# Refining a nanobody against a rhodanese domain-containing protein

The target is a rhodanese domain-containing protein: MPQTITKGYKALLAEAEAVVETLSVDQAQALLGRDDVVFVDLRDPRELEREGRMPEAFHCPRGMLEFWIDPESPYAKPVFQQDKRFVFFCAGGWRSALAAKAAQEMGLKPVAHMAGGFGAWKKAGAPFDAAEPRDPASKATA

The starting nanobody, numbered sequentially rather than by an antibody scheme: DVQLQASGGGSVQAGGSLRLSCVASQNIYSFSNVGWYRQVPGSQRERVALIIKDRTYYAGSVEGRFTISRDNAKNSIYLQMNNLKPEDSAVYYCRAAKRREYWGQGTQVTVSS

The two are predicted to dock like this:
Amino acid sequence: MPQTITKGYKALLAEAEAVVETLSVDQAQALLGRDDVVFVDLRDPRELEREGRMPEAFHCPRGMLEFWIDPESPYAKPVFQQDKRFVFFCAGGWRSALAAKAAQEMGLKPVAHMAGGFGAWKKAGAPFDAAEPRDPASKATA
Amino acid sequence: DVQLQASGGGSVQAGGSLRLSCVASQNIYSFSNVGWYRQVPGSQRERVALIIKDRTYYAGSVEGRFTISRDNAKNSIYLQMNNLKPEDSAVYYCRAAKRREYWGQGTQVTVSS
């Protein structure tokens, strides 16, 4: 028989949401352009290529996050070695909730995540940089 | 402590133009997020146009008709509004943000059909 999953993703999300600061899109928009805030885009690179980008966000794919945060890692990134507020987001808010909890446990504070992710950001009409077309035929296949 | 003064509103016929101005009480060179919002009574403020560093962003309803600009030497933010429509009637507010956000008092734009 396959392994029995005894703690599902809904339970993990509930635990994360209980301890992580959650921002709405409106609250996150108010922070855009602030020099004491870093938005961290946890999406896969193909999601950015397809859906566009939040202005000024630092791209850190979820799978690398802990290794980019930790200054003892060979993959550490200087952006995480700053005394700033970090706001994590992904496409819909699930990856970012879990990631924000993990980052808090590592000592990356203060950190928050944006509920609804980049999908809600675009639906609200928030500013974003559109995906760059590779050629005219690519635009036609949308 | 930064004060923003919005002006340039008024009444105009549909298809007309207006230019809004927002003057800051101090230097705003370092403000990376400046822009214009609008509000009709009973609704939330909505974004009209932003400058974020060197890029501009427009609400879909105004794209191609409105142009945001800034003049750092004059501590000013502008909104050129062309081909105005009755649905553009609102109070227009300027905003500037860095460590905190600052809002102008608003200027009324009324577009008659």

All structures and binding effects described here are computed, not measured.

## Step 1: N33A/K98R

With N33A/K98R in place, predicted binding rises over the starting design. In CDR1, N33 hydrogen-bonds to the backbone of target L32 and rests against target G33, whereas alanine only grazes them. In CDR3, K98 leans on target D35, and R98 instead forms a backbone-to-backbone hydrogen bond with it. Binder A97 gains contact with target G33, while binder I52 loses contact with target L32.

The smaller alanine may let CDR3 settle closer, but neither substitution is tested alone. Both are carried into the new parent, the best design so far and the basis for the next step.

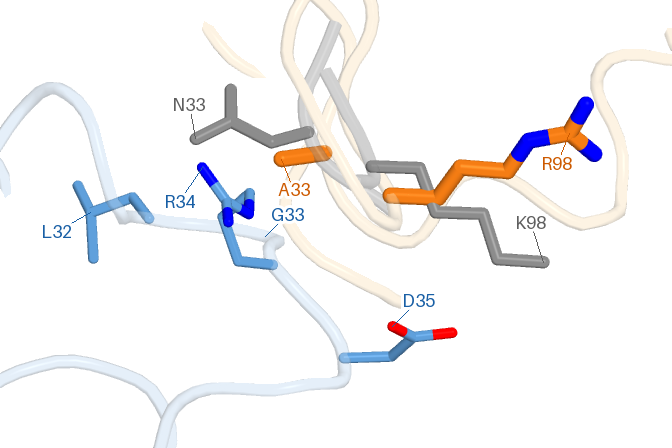
N33A/K98R beside target L32, G33, R34 and D35, with old side chains in gray, new ones in orange and target residues in blue. The close-ups each come from a single predicted structure, whose polar contacts are dashed; the description keeps to bonds found in a majority of the models.

## Step 2: R95V

In the predictions, R95V appears to compromise binding severely. The parent's R95, in CDR3, hydrogen-bonds to the backbone of target A30 and L32, where a helix gives way to a loop. With valine, the nanobody cannot be reliably placed on the target. Helix ends often expose carbonyl oxygens that suit arginine's long, positive, hydrogen-donating side chain, and valine probably has no way to engage them. The parent keeps R95.

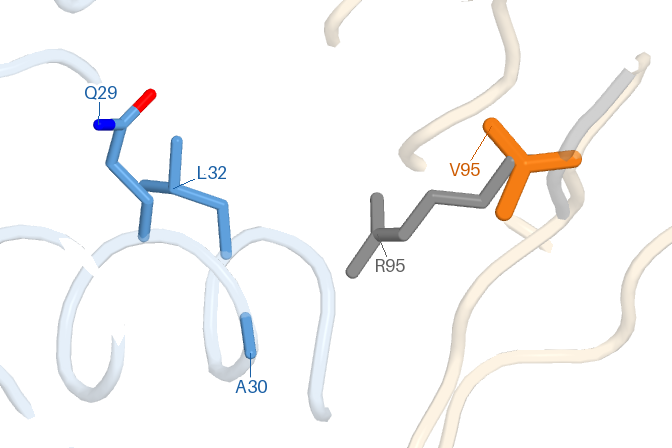
R95V overlaid on the parent's pose, with target Q29, A30 and L32.

## Step 3: L50V

The computed outcome of L50V is a less stable complex. L50, in CDR2, sits against target P127. Valine keeps that contact, and binder I52 now touches the proline too, so the contacts do not explain the loss. The shorter side chain may simply fill the space less well. Leucine stays.

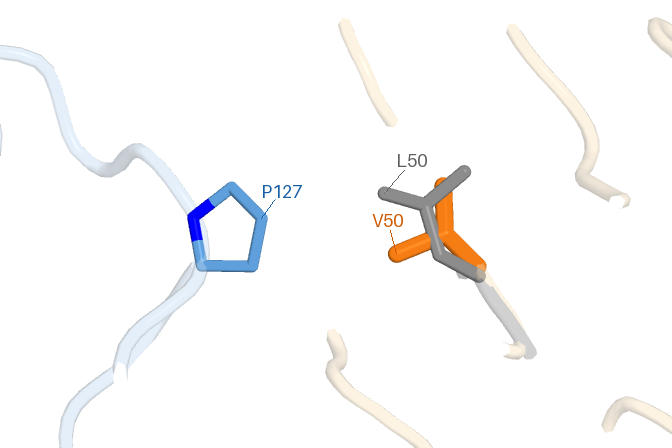
L50V next to target P127.

## Step 4: Y57M/R98E

With Y57M/R98E, the nanobody is expected to rank far below the parent as a binder. Y57, in CDR2, lies against target P55, P127, F128 and D129 and hydrogen-bonds to that aspartate, while binder R98 pairs with the backbone of target D35.

No dependable bound structure emerges for the variant. Methionine lacks tyrosine's ring and hydroxyl, and glutamate brings negative charge to a position facing an aspartate. Either could contribute, and neither is kept.

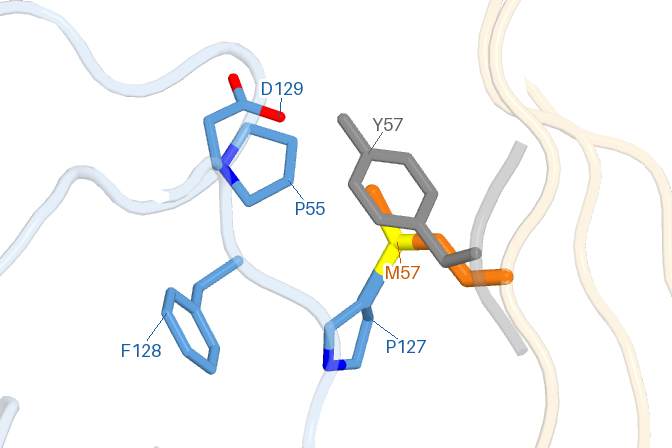
Y57M among target P55, P127, F128 and D129.

## Step 5: R98E

Against the target, R98E alone makes for a worse predicted binder. The backbone hydrogen bond to target D35 survives, and binder I52 regains contact with target L32. However, the glutamate now sits close to the negative charge of target D35, making repulsion a likely cause. The loss is smaller than in step 4, which suggests that Y57M adds a cost of its own there. The parent is unchanged.

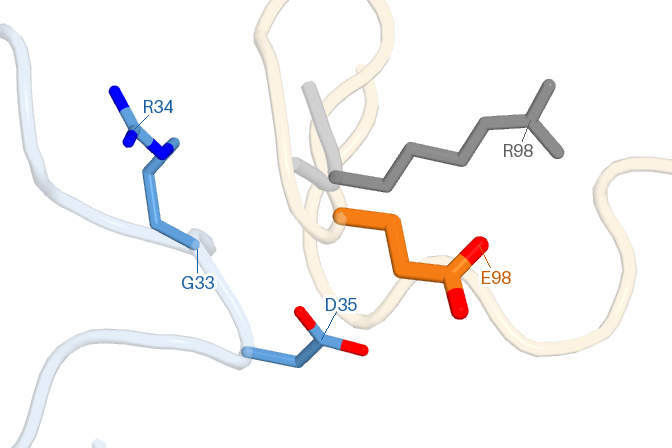
R98E alongside target G33, R34 and D35.

## Step 6: D54L/R98Y

With D54L/R98Y, modelled binding comes out weaker than for the parent. Position 54, in CDR2, has no lasting contact with the target as either aspartate or leucine. Y98 makes the same backbone hydrogen bond to target D35 as arginine does.

The contacts therefore leave the decline unexplained. Losing a positive charge near target D35 is a plausible cause, but an indirect effect of D54L cannot be excluded. Both substitutions are dropped.

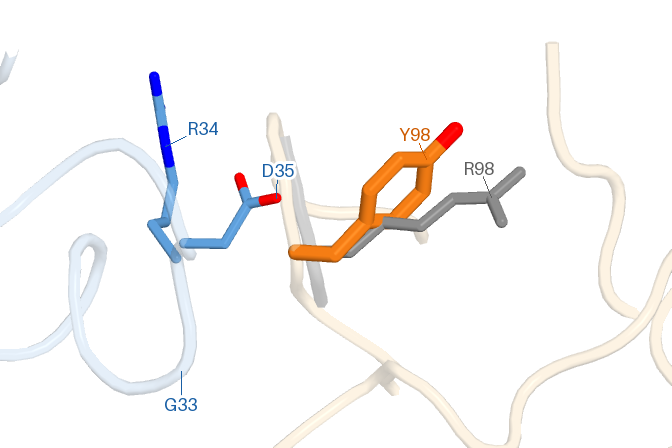
R98Y alongside target G33, R34 and D35.

## Step 7: R95G

With R95G in place, predicted binding falls sharply, and the nanobody has no well-defined position on the target. Glycine removes the side chain that reaches the backbone of target A30 and L32, and it may also loosen CDR3. Since the much stiffer valine also fares badly, the missing arginine is a simpler explanation than flexibility. R95 is retained.

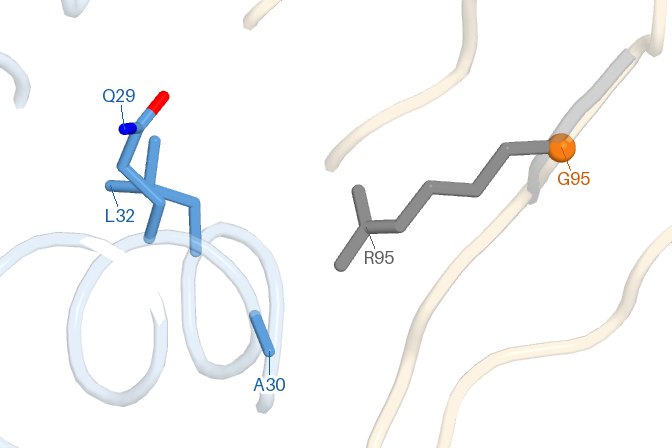
R95G overlaid on the parent's pose, with target Q29, A30 and L32.

## Step 8: R95Y

By computation, R95Y appears to weaken binding greatly, leaving the bound arrangement uncertain. Tyrosine is large and can donate a hydrogen bond, yet it does not stand in for arginine at the backbone of target A30 and L32. Size alone seems insufficient: the site probably favors a flexible side chain ending in a positive group. The parent stands.

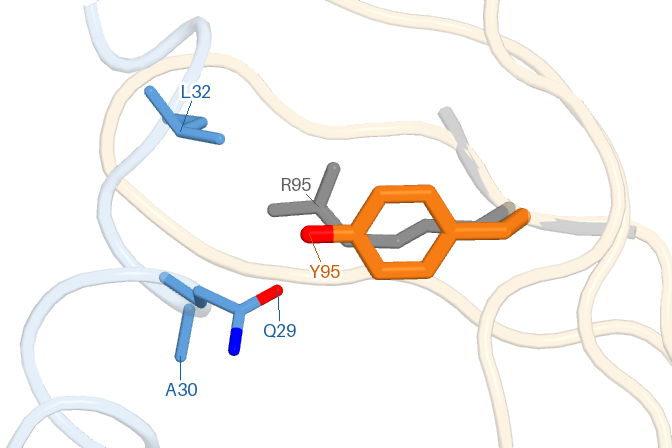
R95Y overlaid on the parent's pose, with target Q29, A30 and L32.

## Step 9: Y57W

The predicted outcome of Y57W is a strongly destabilized complex, with no trustworthy placement of the nanobody. Tryptophan keeps an aromatic face, which generally suits prolines such as target P55 and P127. It is bulkier than tyrosine, however, and lacks a hydroxyl to offer target D129. This isolated substitution suggests that shape and hydrogen bonding matter beyond aromatic character. Y57 stays.

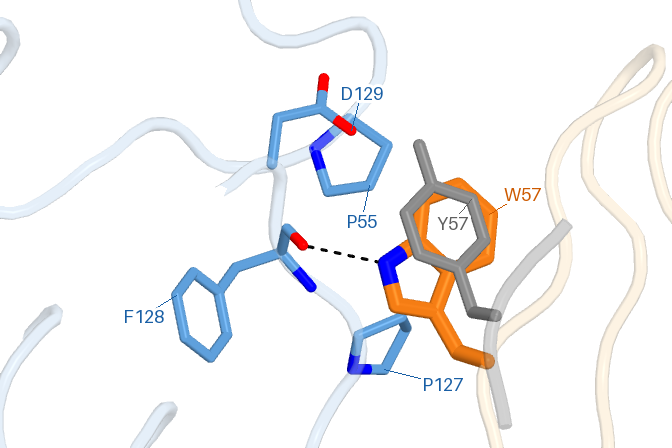
Y57W among target P55, P127, F128 and D129.

## Step 10: I28V/S32K

With I28V/S32K, the nanobody likely ranks above the parent in predicted binding. Both positions lie in CDR1. Residue 28 makes no consistent target contact before or after. S32 hydrogen-bonds to the backbone of target G33, and lysine trades that bond for packing against target G33 and E56.

Lysine's reach and positive charge may suit the nearby glutamate, although no salt bridge appears between them. I28V could also help by shaping the loop, so the credit cannot be divided. Both enter the new parent.

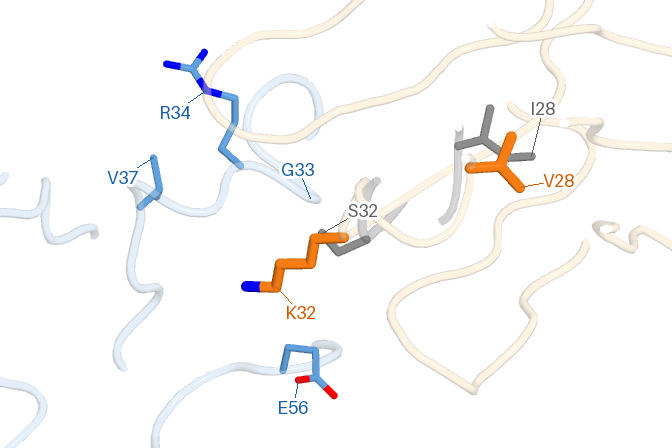
I28V/S32K with target G33, R34, V37 and E56.

## Step 11: L50I/Y57R

Against the target, L50I/Y57R is predicted to make a far worse binder. In the parent, both CDR2 residues touch target P127, but the variant gives no reliable structure of the complex. Isoleucine moves the side-chain branch closer to the backbone, and arginine replaces a ring that packs broadly with a flexible, charged chain. Either may disturb the fit around the proline, and both are discarded.

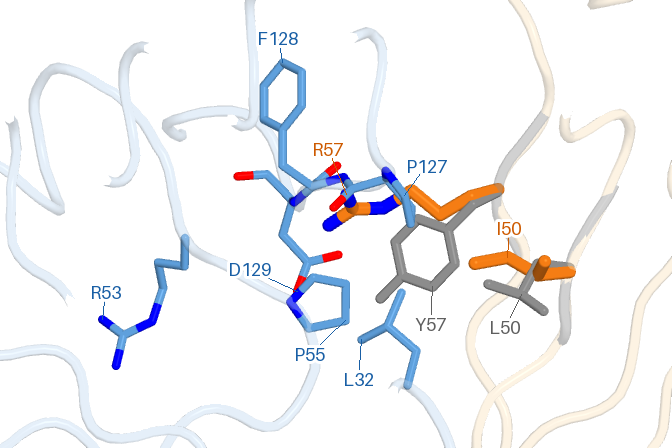
L50I/Y57R overlaid on the parent's pose, with target L32, R53, P55, P127, F128 and D129.

## Step 12: Y57R/R99Q

With Y57R/R99Q, computed binding comes out much weaker than for the parent, and the binding mode is unresolved. R99, in CDR3, hydrogen-bonds through its backbone to target R34, which glutamine could in principle also do. Suspicion thus leans toward Y57R, though it is not isolated. Arginine might pair with target D129, but it gives up the ring that covers the target's prolines. Neither substitution is kept.

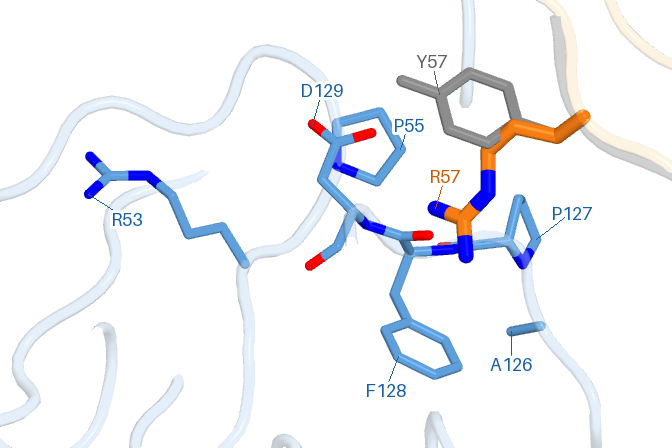
Y57R overlaid on the parent's pose, with target R53, P55 and A126 through D129.

## Step 13: K53L/Y57R

With K53L/Y57R in place, expected binding drops steeply, and no convincing complex emerges. K53, in CDR2, lies against target E56 and forms a salt bridge with it, which leucine cannot do. Y57R has now accompanied a large loss with three different partners. That points to it as a common cause and leaves the cost of K53L unknown. The parent carries on unchanged.

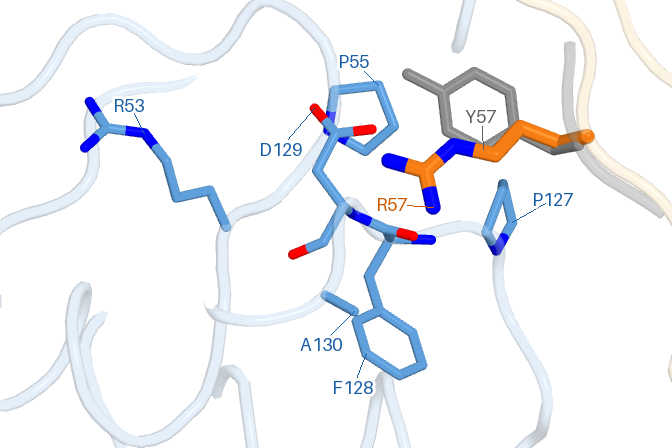
Y57R overlaid on the parent's pose, with target R53, P55 and P127 through A130.

## Step 14: E101D

In the predictions, E101D appears to boost binding. E101, in CDR3, only brushes target A30 and R34, whereas aspartate forms a salt bridge with that arginine. The charge is the same, so the shorter side chain probably positions its carboxylate better.

Other contacts shift as well. Binder K32 gains target D35 and binder A33 gains target G33, while binder L50, Y57 and A97 lose their packing against target P127, F128 and G33, respectively. The gain may therefore reflect more than the salt bridge. E101D joins the parent.

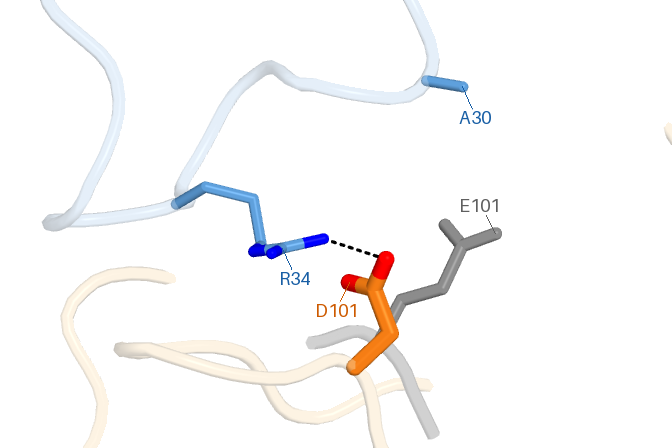
E101D near target A30 and R34.

## Step 15: R55N

The modelled outcome of R55N is a complex about as stable as the parent's. R55, in CDR2, rests on target D129 and forms a salt bridge with it, while asparagine makes no persistent contact. The contacts alone do not explain why this costs so little. One possibility is that the bridge barely repays the cost of drawing its charges out of water. With no gain, the parent keeps R55.

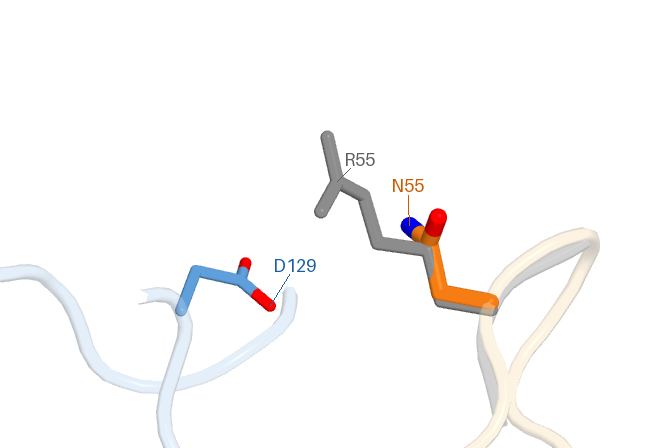
R55N near target D129.

## Step 16: Y57M/R98N

With Y57M/R98N, the nanobody is expected to rank below the parent as a binder. M57 still touches target P55 and P127 but loses tyrosine's packing and hydrogen bond with target D129. N98 keeps the backbone bond to target D35, without a positive charge. Elsewhere, binder I52 gains target G33, binder R55 gains target P55, and binder K53 stops packing against target E56.

Methionine seems able to do only part of tyrosine's job, although R98N may share in the loss. Neither is carried forward.

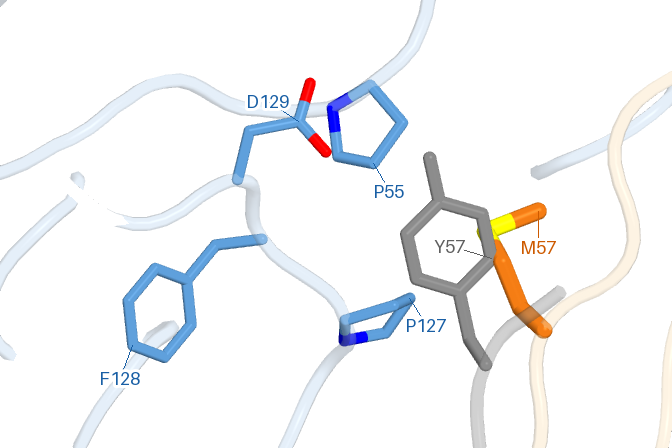
Y57M among target P55, P127, F128 and D129.

## Step 17: R55N/R95M

Against the target, R55N/R95M makes for a much poorer predicted binder, whose placement is uncertain. R55N alone is about neutral on this same parent, so R95M is the likely cause. Methionine is long and flexible like arginine, but it is uncharged and its side chain cannot donate hydrogen bonds to the backbone of target A30 and L32. The parent is retained.

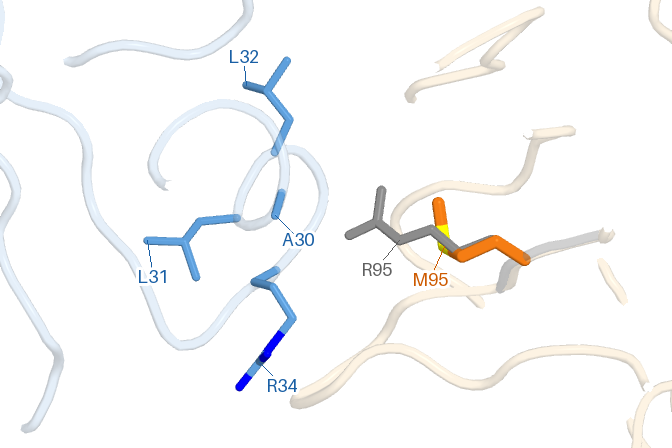
R95M overlaid on the parent's pose, with target A30, L31, L32 and R34.

## The final design

The best design overall is the one from step 14, carrying I28V/S32K/N33A/K98R/E101D. It is predicted to bind far better than the starting nanobody, and its interface is modelled with confidence.

Its sequence is: DVQLQASGGGSVQAGGSLRLSCVASQNVYSFKAVGWYRQVPGSQRERVALIIKDRTYYAGSVEGRFTISRDNAKNSIYLQMNNLKPEDSAVYYCRAARRRDYWGQGTQVTVSS

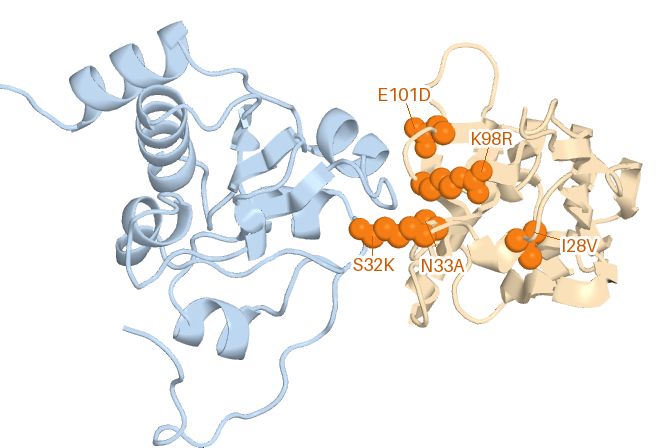
The whole final complex, with the target in pale blue, the binder in pale orange and side chains that differ from the start as orange spheres.

## What this target wants from a binder

The predictions favor two anchors on the binder. One is arginine at 95, hydrogen-bonding to the backbone of target A30 and L32. The other is tyrosine at 57, covering target P55 and P127 while hydrogen-bonding to target D129.

Around them, the favored design matches the target's charges. Binder D101 pairs with target R34 and is preferred to glutamate. Binder K32, K53 and R98 sit along the acidic surface formed by target D35 and E56, though their separate contributions are less certain. Binder A33, L50 and I52 supply nonpolar packing around target L32, G33 and P55. Framework R47, never varied, bonds to the backbone of target G125, and the backbone of binder R98 and R99 holds the target's R34–D35 loop. Binder position 55 tolerates asparagine despite losing a salt bridge.

The predictions argue against replacing either anchor, even with a residue of similar length or aromatic character, against shortening binder L50 to valine, and against placing a negative charge at binder position 98.